Biochemist: What surface does the binder cover on this target, a tail assembly chaperone? Here are the sequences.

Target: MTQATDVVAYTYSAENWTPLGLVEVGIREGWLAPAARDMDAEEVLDQAQHQFGIDRYDEGTFDSGTFPKVIFETDIEPDEQFRNEHGEYVHIN

Starting binder: MARRPSREERRRRREAEKPRAEKIRELRREQREMLEEALETGSDEELEEAVRRLAEVVRREYPDPRLRAFLLAMLLMLAERLLEARRAAA

The predicted pose of the binder on its target:
């Protein structure tokens, strides 16, 4: 059951990411702890924004090169590709 | 929820951000390499020197105060995470 408001992906660092892909790149880059792998990405980002003084719900105030922006399920296209936790490009649908 | 950009707007933003994003990714790779090398020696002094040298690169190459502060924070967080990972492996 997919909802129109579900966040299914992220744009960050000039790439599109699956949720697990984003968490892995955050861990690799050092702004996420390894424990983040076991958390929902939305919860992870709700916590991480405070380290940077960012309100992630006001996306006009930062760019995706510094902190992730969300991509909703209804906004993706079938041919759109996303990087996963293994660095591979996959489709979400 | 925040404004929802179209696929085309997302694509244009990604393309416009790509040169800076590539430069930052290269910086992050270099940071990780230098910090990992310093941690291999086990010396606190070498880690502090590596962080200081990497911070100077950020200050020199990113004069915008907001982006600079962000990248310096990321550097410090990376150093702490690598140190924590090394201690956990002991």
């Amino acid at each position: 059951m997919t909802q129109a408001t579900d966040v299914v992906a992220y744009t960050y660092s000039a790439e599109n990411w699956t949720p697990l892909g984003l968490v892995e790149v955050g861990i690799r880059e050092g702004w996420l702890a390894p424990a983040a792998r076991d958390m929902d990405a939305e919860e992870v980002l709700d916590q991480a924004q405070h380290q940077f003084g960012i309100d992630r719900y006001d996306e006009g105030t930062f760019d995706s090169g510094t902190f992730p922006k969300v991509i909703f399920e209804t906004d993706i296209e079938p041919d759109e590709q996303f990087r996963n936790e293994h660095g591979e490009y996959v489709h979400i649908n | 929820m925040a404004r929802r950009p179209s696929r085309e707007e997302r694509r244009r933003r990604r393309e416009a951000e790509k040169p800076r994003a590539e430069k930052i990714r290269e910086l992050r790779r270099e940071q990780r390499e230098m910090l990992e090398e310093a941690l291999e020696t086990g010396s606190d002094e070498e880690l502090e020197e590596a962080v200081r040298r990497l911070a100077e690169v950020v200050r020199r190459e990113y004069p915008d105060p907001r982006l600079r502060a962000f990248l310096l924070a990321m550097l410090l967080m990376l150093a702490e995470r690598l140190l924590e990972a090394r201690r956990a492996a002991a």

Structural biologist: The binder's opening loop and first helix lie along target strands and loops rich in acidic residues, while its third helix covers target Trp31 and Phe52. Every structure and binding outcome here comes from prediction, not measurement. The best design so far is our reference.

Biochemist: The first design makes Pro5Arg, Met74Lys and Arg81Asn in the binder. Loop residue Pro5 has no steady contact; in the third helix, Met74 packs on target Glu29, Trp31 and Phe52, and Arg81 on target Gly30 and Ala33. Is affinity expected to increase?

Structural biologist: Yes, an increase is expected, making this the reference. Arg5 forms a salt bridge with target Glu59. Lys74 keeps the aromatic packing and hydrogen-bonds to the target's Tyr12 and Thr66 backbone, while Asn81 bonds to the backbone of target Gly30 and Leu32. Any of these could contribute.

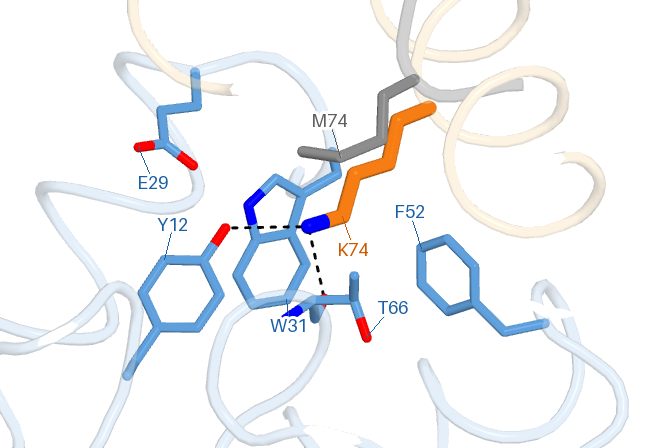
Met74Lys near target Tyr12, Trp31, Phe52 and Thr66, with the old side chain gray, the new orange and target residues blue. These views use one predicted model apiece and draw its polar contacts as dashes; only those that persist from model to model count as bonds in the text.

Biochemist: Can Lys74Met and Asn81Arg, reverting those hydrogen-bonding residues, be regarded as beneficial?

Structural biologist: No, they are predicted to be inconsequential. Packing remains without the hydrogen bonds. Since only Pro5Arg distinguishes this design from the start, it probably supplies the earlier gain.

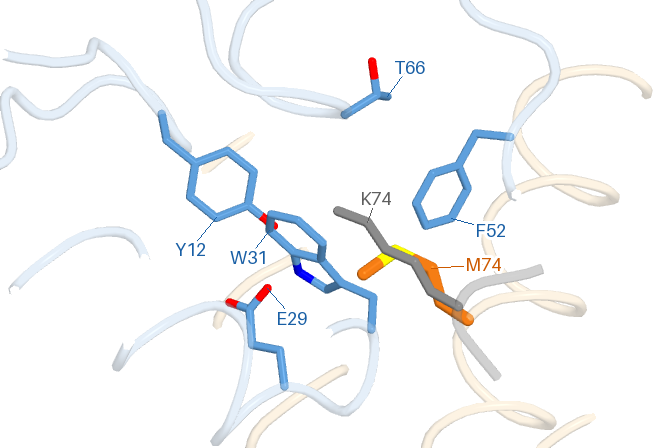
Lys74Met near target Tyr12, Trp31, Phe52 and Thr66.

Biochemist: In the first helix, Arg20 pairs with target Asp63 and Arg25 hydrogen-bonds to target Ser13. Are Arg20Tyr and Arg25Lys favourable or unfavourable?

Structural biologist: Strongly unfavourable, by prediction. Tyr20 merely packs on Asp63, and Lys25 trades Ser13 for a salt bridge with target Glu15. Leaving Asp63 without its positive partner may be costly, though neither edit is isolated.

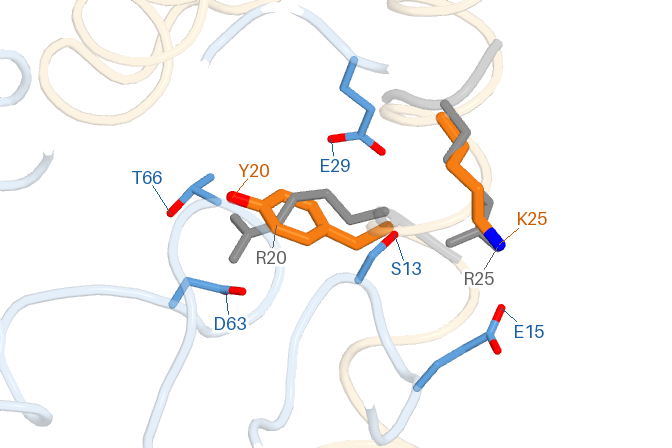
Arg20Tyr and Arg25Lys near target Ser13, Glu15 and Asp63.

Biochemist: First-helix Arg14 lies against target Thr11, Ala14, Glu15 and Asn16, hydrogen-bonding to the last. Third-helix Leu78 packs and backbone-bonds with target Gly30. Do Arg14Lys and Leu78Arg strengthen or weaken the complex?

Structural biologist: They weaken the modelled complex greatly. Arg78 keeps Gly30 and adds target Glu29, but Lys14 loses Glu15 and Asn16. Lysine may lack the reach and broad hydrogen-bonding tip needed there.

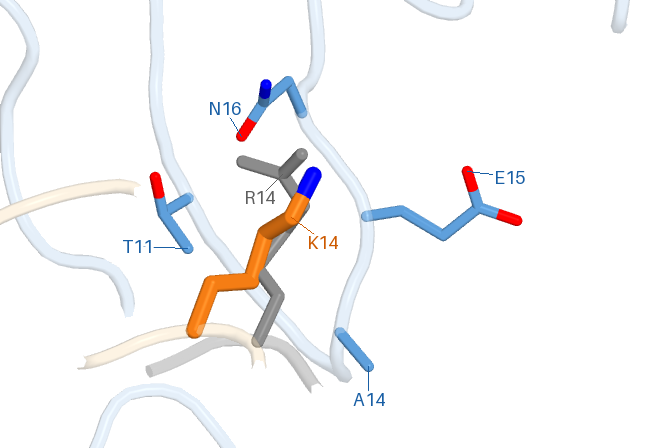
Arg14Lys near target Thr11, Ala14, Glu15 and Asn16.

Biochemist: Loop residue Arg4 packs on target Phe72, hydrogen-bonds to Thr74 and pairs with Asp75. Third-helix Phe70 touches target Phe52, Ile54, Phe62, Thr66 and Phe67. How does a design with Arg4His and Phe70Ile fare?

Structural biologist: It fares better in the prediction and becomes the reference. His4 retains Phe72 and hydrogen-bonds to Asp75; Ile70 keeps Phe52, Ile54 and Thr66. The smaller residues may fit more comfortably, but the contacts alone don't explain the gain.

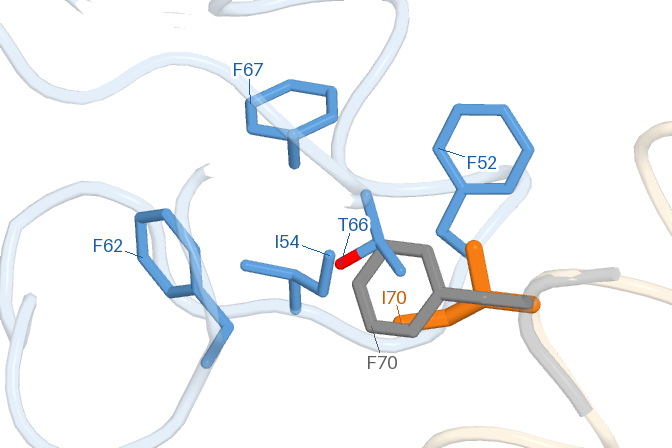
Phe70Ile near target Phe52, Ile54, Phe62, Thr66 and Phe67.

Biochemist: Met1 has no steady partner. First-helix Glu17 hydrogen-bonds to target Ser64 and sits against the like charge of Asp63. Is binding lost with Met1Lys and Glu17Lys?

Structural biologist: Yes, predicted binding declines. Lys1 stays free, and Lys17 gains a salt bridge to Asp63 but loses Ser64. That hydrogen bond may matter more than relieving the repulsion.

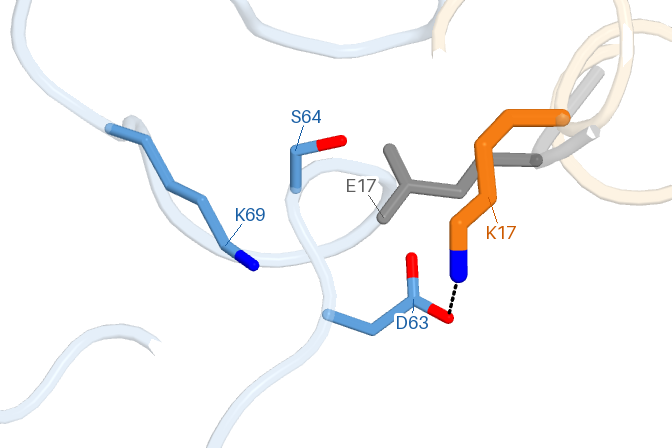
Glu17Lys near target Asp63, Ser64 and Lys69.

Biochemist: His4 holds target Phe72 and Asp75, and Arg5 pairs with target Glu59. Should His4Arg and Arg5Phe increase affinity?

Structural biologist: No; little change is expected. Both positions lose steady contact, but the binder shifts, with its Arg10 pairing with target Asp75 and its Met1 meeting target Tyr57. These contacts may compensate.

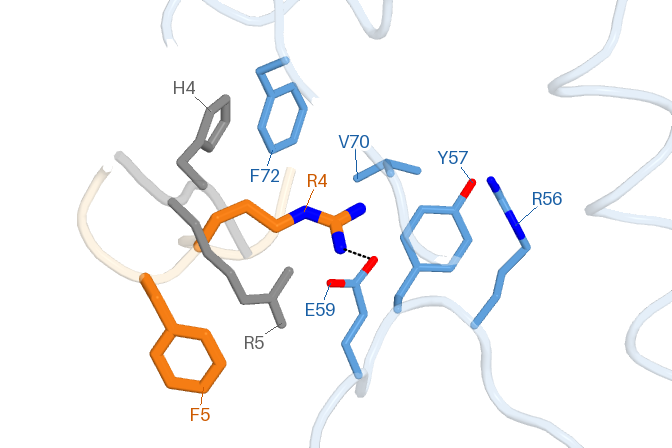
His4Arg and Arg5Phe near target Tyr57, Glu59 and Phe72, with the old binder laid onto the new pose.

Biochemist: Are Met1Trp, Glu17His and Lys74Ile beneficial? They replace the free first residue, the partner of target Ser64, and the lysine lying on target Trp31 and Phe52.

Structural biologist: No, they are predicted to be highly detrimental. No reliable pose emerges, so I cannot describe new contacts or assign blame.

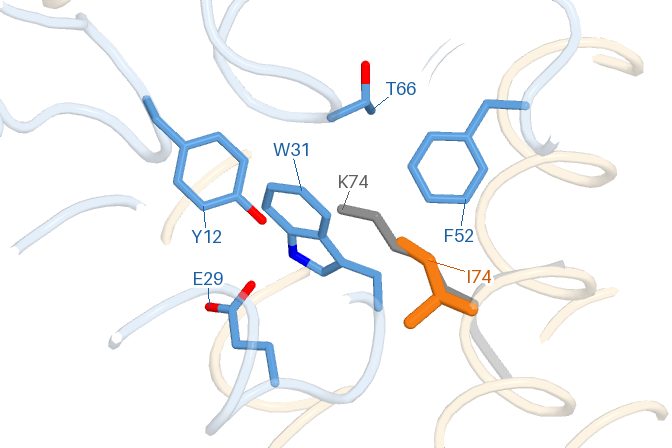
Lys74Ile near target Tyr12, Trp31, Phe52 and Thr66.

Biochemist: First-helix Arg7 pairs with target Glu77 and Asp79, Arg5 with target Glu59, and Arg25 bonds to target Ser13. Are Arg5Asn, Arg7Ile and Arg25Glu favourable?

Structural biologist: Unfavourable, as computed. Asn5 loses contact, Ile7 packs on target Asp75 and Glu77, and Glu25 only grazes Ser13. The binder shifts and its His4 lets go. Removing so much positive charge probably suits this acidic target poorly.

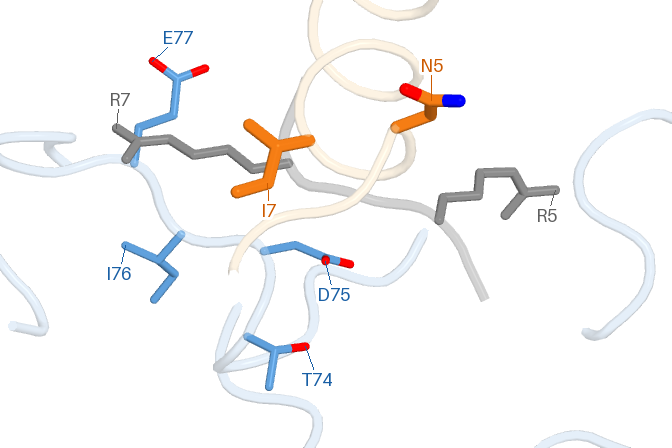
Arg7Ile and Arg5Asn near target Asp75 and Glu77, with the old binder laid onto the new pose.

Biochemist: Do Met1Leu, Arg7Lys and Glu17Gln strengthen or weaken the complex? Again we have the free terminus, the bridges to target Glu77 and Asp79, and the bond to target Ser64.

Structural biologist: They are predicted to weaken it greatly. Leu1 stays free and Lys7 keeps the Asp79 bridge, but Gln17 only brushes its neighbours. Losing the Ser64 bond is again a suspect.

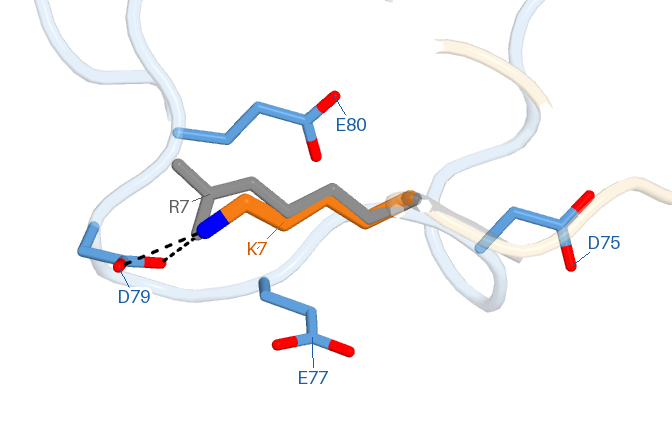
Arg7Lys near target Glu77, Asp79 and Glu80.

Biochemist: Met1 is unengaged, and Ile70 rests on target Phe52, Ile54 and Thr66. How do Met1Phe and Ile70Leu fare?

Structural biologist: Worse, in the prediction. Phe1 finds no partner and Leu70 touches the same residues, while binder Arg66 loses its backbone bond to target Thr61. Side-chain shape may matter, but the contacts offer no clear cause.

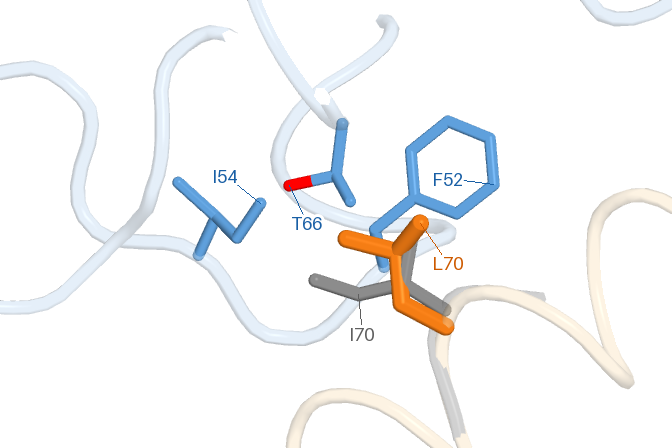
Ile70Leu near target Phe52, Ile54 and Thr66.

Biochemist: Along the first helix, Arg7 bridges to target Glu77 and Asp79; Arg10 engages target Ile71, Glu80 and the Asp75 backbone; and Arg32 bonds to the target's Arg28 backbone. Is binding lost with Arg7Lys, Arg10Gln and Arg32Pro?

Structural biologist: Yes, modelled binding declines. The pose shifts, Lys7 and Gln10 only pack on Asp75, and Pro32 and binder His4 lose contact. Lost salt bridges could be responsible, as could proline distorting the helix.

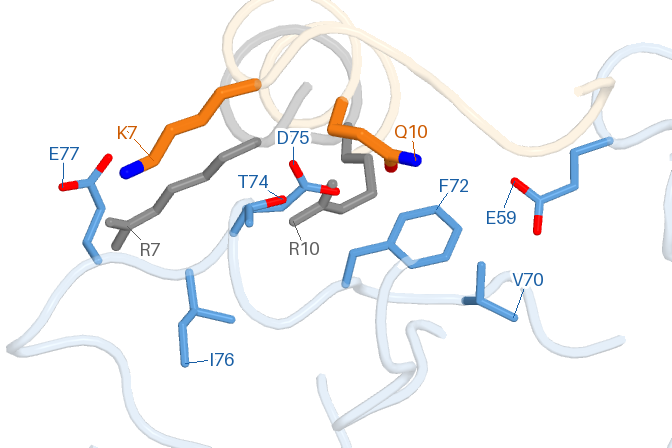
Arg7Lys and Arg10Gln near target Asp75 and Glu77, with the old binder laid onto the new pose.

Biochemist: Loop residue Ala2 has no steady contact, and first-helix Lys18 packs on target Ala14. Are Ala2Tyr and Lys18Arg expected to raise affinity?

Structural biologist: No; essentially no change is expected. Tyr2 stays free, and Arg18 makes the same contact, presumably because either long side chain can cover an alanine.

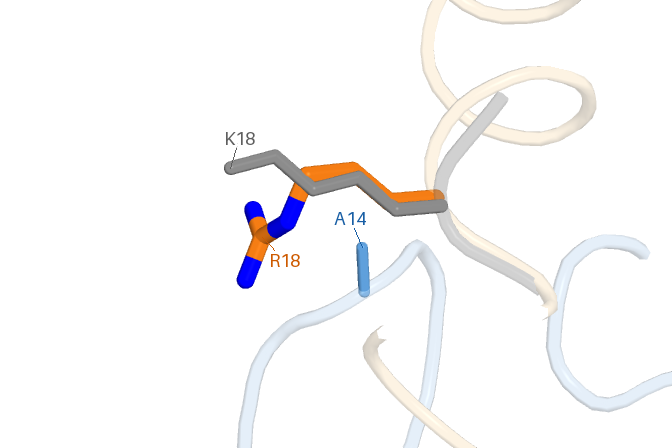
Lys18Arg beside target Ala14.

Biochemist: Loop residue Arg3 just brushes target Phe72, while Arg7 has its bridges to target Glu77 and Asp79. Can Arg3Met and Arg7Glu be called beneficial?

Structural biologist: No, they look inconsequential in the prediction. Met3 packs on target Tyr57, Glu59, Val70 and Phe72, while Glu7 loses the bridges and sits near the like charge of target Glu80. Gain and loss may cancel, or Arg7 may be dispensable.

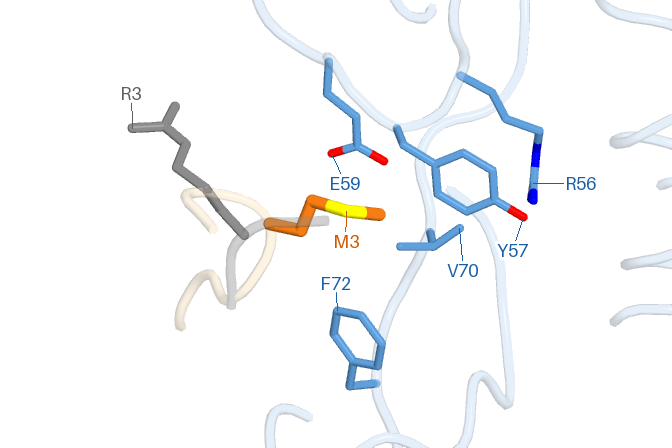
Arg3Met near target Tyr57, Glu59, Val70 and Phe72.

Biochemist: Glu17 bonds to target Ser64, Arg25 to target Ser13, and third-helix Arg66 to the target's Thr61 backbone. Are Glu17Asp, Arg25Met and Arg66Lys favourable or unfavourable?

Structural biologist: Neither; the prediction is neutral. Asp17 and Lys66 preserve their hydrogen bonds, so a shorter acid seems adequate at 17. Met25 scarcely meets Ser13, suggesting that Arg20Tyr mattered more than Arg25Lys earlier.

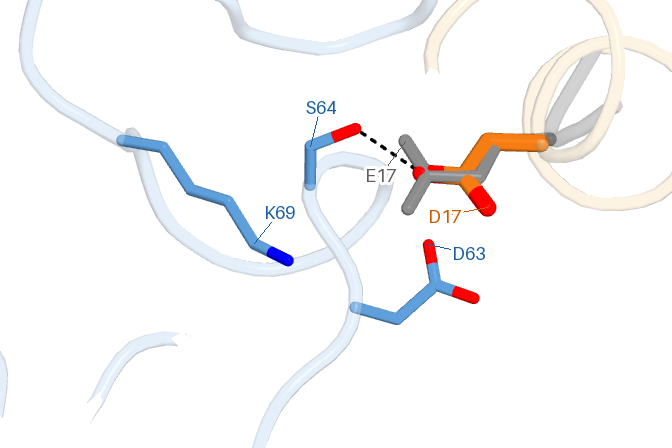
Glu17Asp near target Asp63, Ser64 and Lys69.

Biochemist: Do Arg5Tyr and Arg66Lys, at the contacts with target Glu59 and Thr61, strengthen or weaken the complex?

Structural biologist: They do neither, as modelled. Lys66 keeps its bond, Tyr5 only skims Glu59, and binder Glu17 gains a bridge to target Lys69. The Glu59 bridge looks optional, so Pro5Arg may have helped partly by removing a rigid proline.

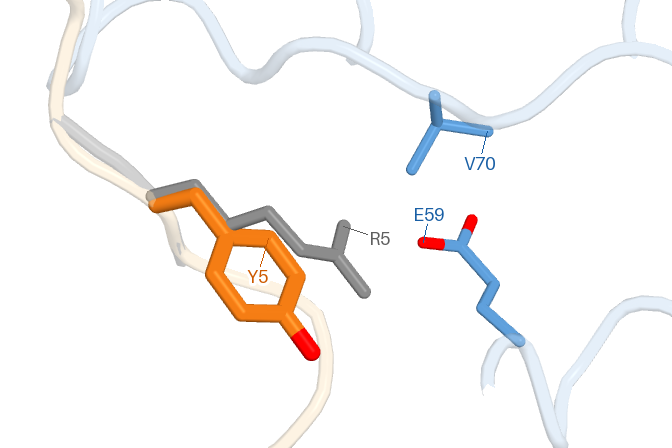
Arg5Tyr near target Glu59 and Val70.

Biochemist: How do Ala2Tyr and Glu17Asn fare, changing a free loop residue and the partner of target Ser64?

Structural biologist: They are predicted to fare worse. Tyr2 now bonds to target Arg56 and packs around Tyr57 and Phe72, but Asn17 loses the Ser64 bond, and binder Arg14 loses some packing. Since Ala2Tyr appeared in a neutral design, losing the acid is the likelier cause.

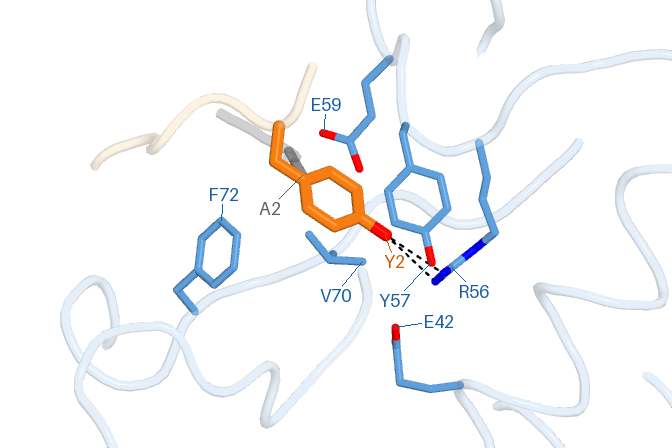
Ala2Tyr near target Arg56, Tyr57, Val70 and Phe72.

Biochemist: Third-helix Met77 packs on target Trp31, Gln51 and Phe52. Arg3 grazes target Phe72, and Arg7 pairs with target Glu77 and Asp79. Is binding lost with Arg3Leu, Arg7Lys and Met77Tyr?

Structural biologist: No, predicted binding is preserved. Leu3 and Lys7 reproduce the old contacts, suggesting lysine is tolerated at 7. Tyr77 adds target Gly30, perhaps offset by binder Ile70 leaving Phe52 and binder Lys74 losing its bond to target Tyr12.

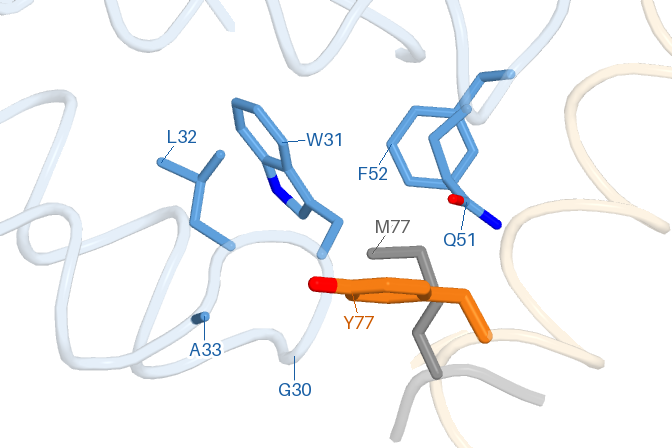
Met77Tyr near target Gly30, Trp31, Gln51 and Phe52.

Biochemist: Third-helix Ala73 packs on target Phe52, and Met77 on target Trp31, Gln51 and Phe52. Are Ala73Gly and Met77Gln expected to increase affinity?

Structural biologist: Yes, an increase is expected, and both edits are kept. Gln77 packs on target Trp31 and Leu32 and hydrogen-bonds to Gln51, while Gly73 makes only light contact. An amide may suit this partly polar patch, with glycine making room, but their contributions aren't separated.

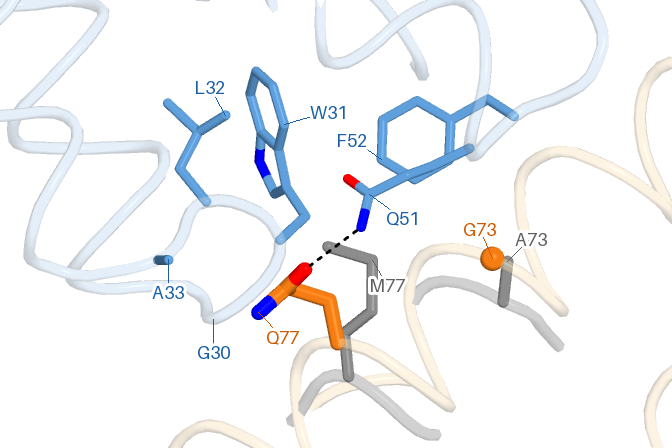
Met77Gln and Ala73Gly near target Trp31, Leu32, Gln51 and Phe52.

Biochemist: Which design is best overall?

Structural biologist: That one, predicted to bind far better than the start, with a confidently modelled interface. It carries Arg4His, Pro5Arg, Phe70Ile, Ala73Gly, Met74Lys, Met77Gln and Arg81Asn.

Final binder: MARHRSREERRRRREAEKPRAEKIRELRREQREMLEEALETGSDEELEEAVRRLAEVVRREYPDPRLRAILLGKLLQLAENLLEARRAAA

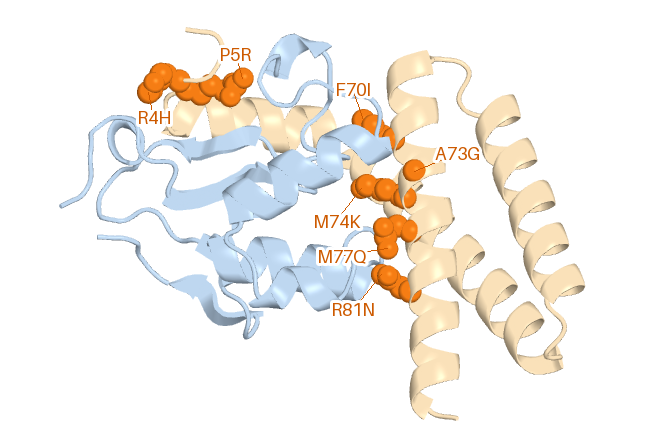
The whole final complex, target pale blue and binder pale orange, with side chains that differ from the start as orange spheres.

Biochemist: So what does this target want from a binder?

Structural biologist: The predictions favor arginines at binder positions 10, 14 and 20, facing target Glu80, Asn16 and Asp63 respectively, and an acid at 17 to hydrogen-bond with target Ser64. Around target Trp31 and Phe52, they favor isoleucine at binder position 70, lysine or methionine at 74, and glycine at 73 together with glutamine at 77. Binder positions 3, 5, 7, 18, 25 and 66 tolerate some substitution.

Most edits come in groups, so individual roles remain inferences. Still, the predictions argue against removing the acid at 17, stripping several arginines together, or putting proline in the first helix. An added contact alone is no assurance of better predicted binding.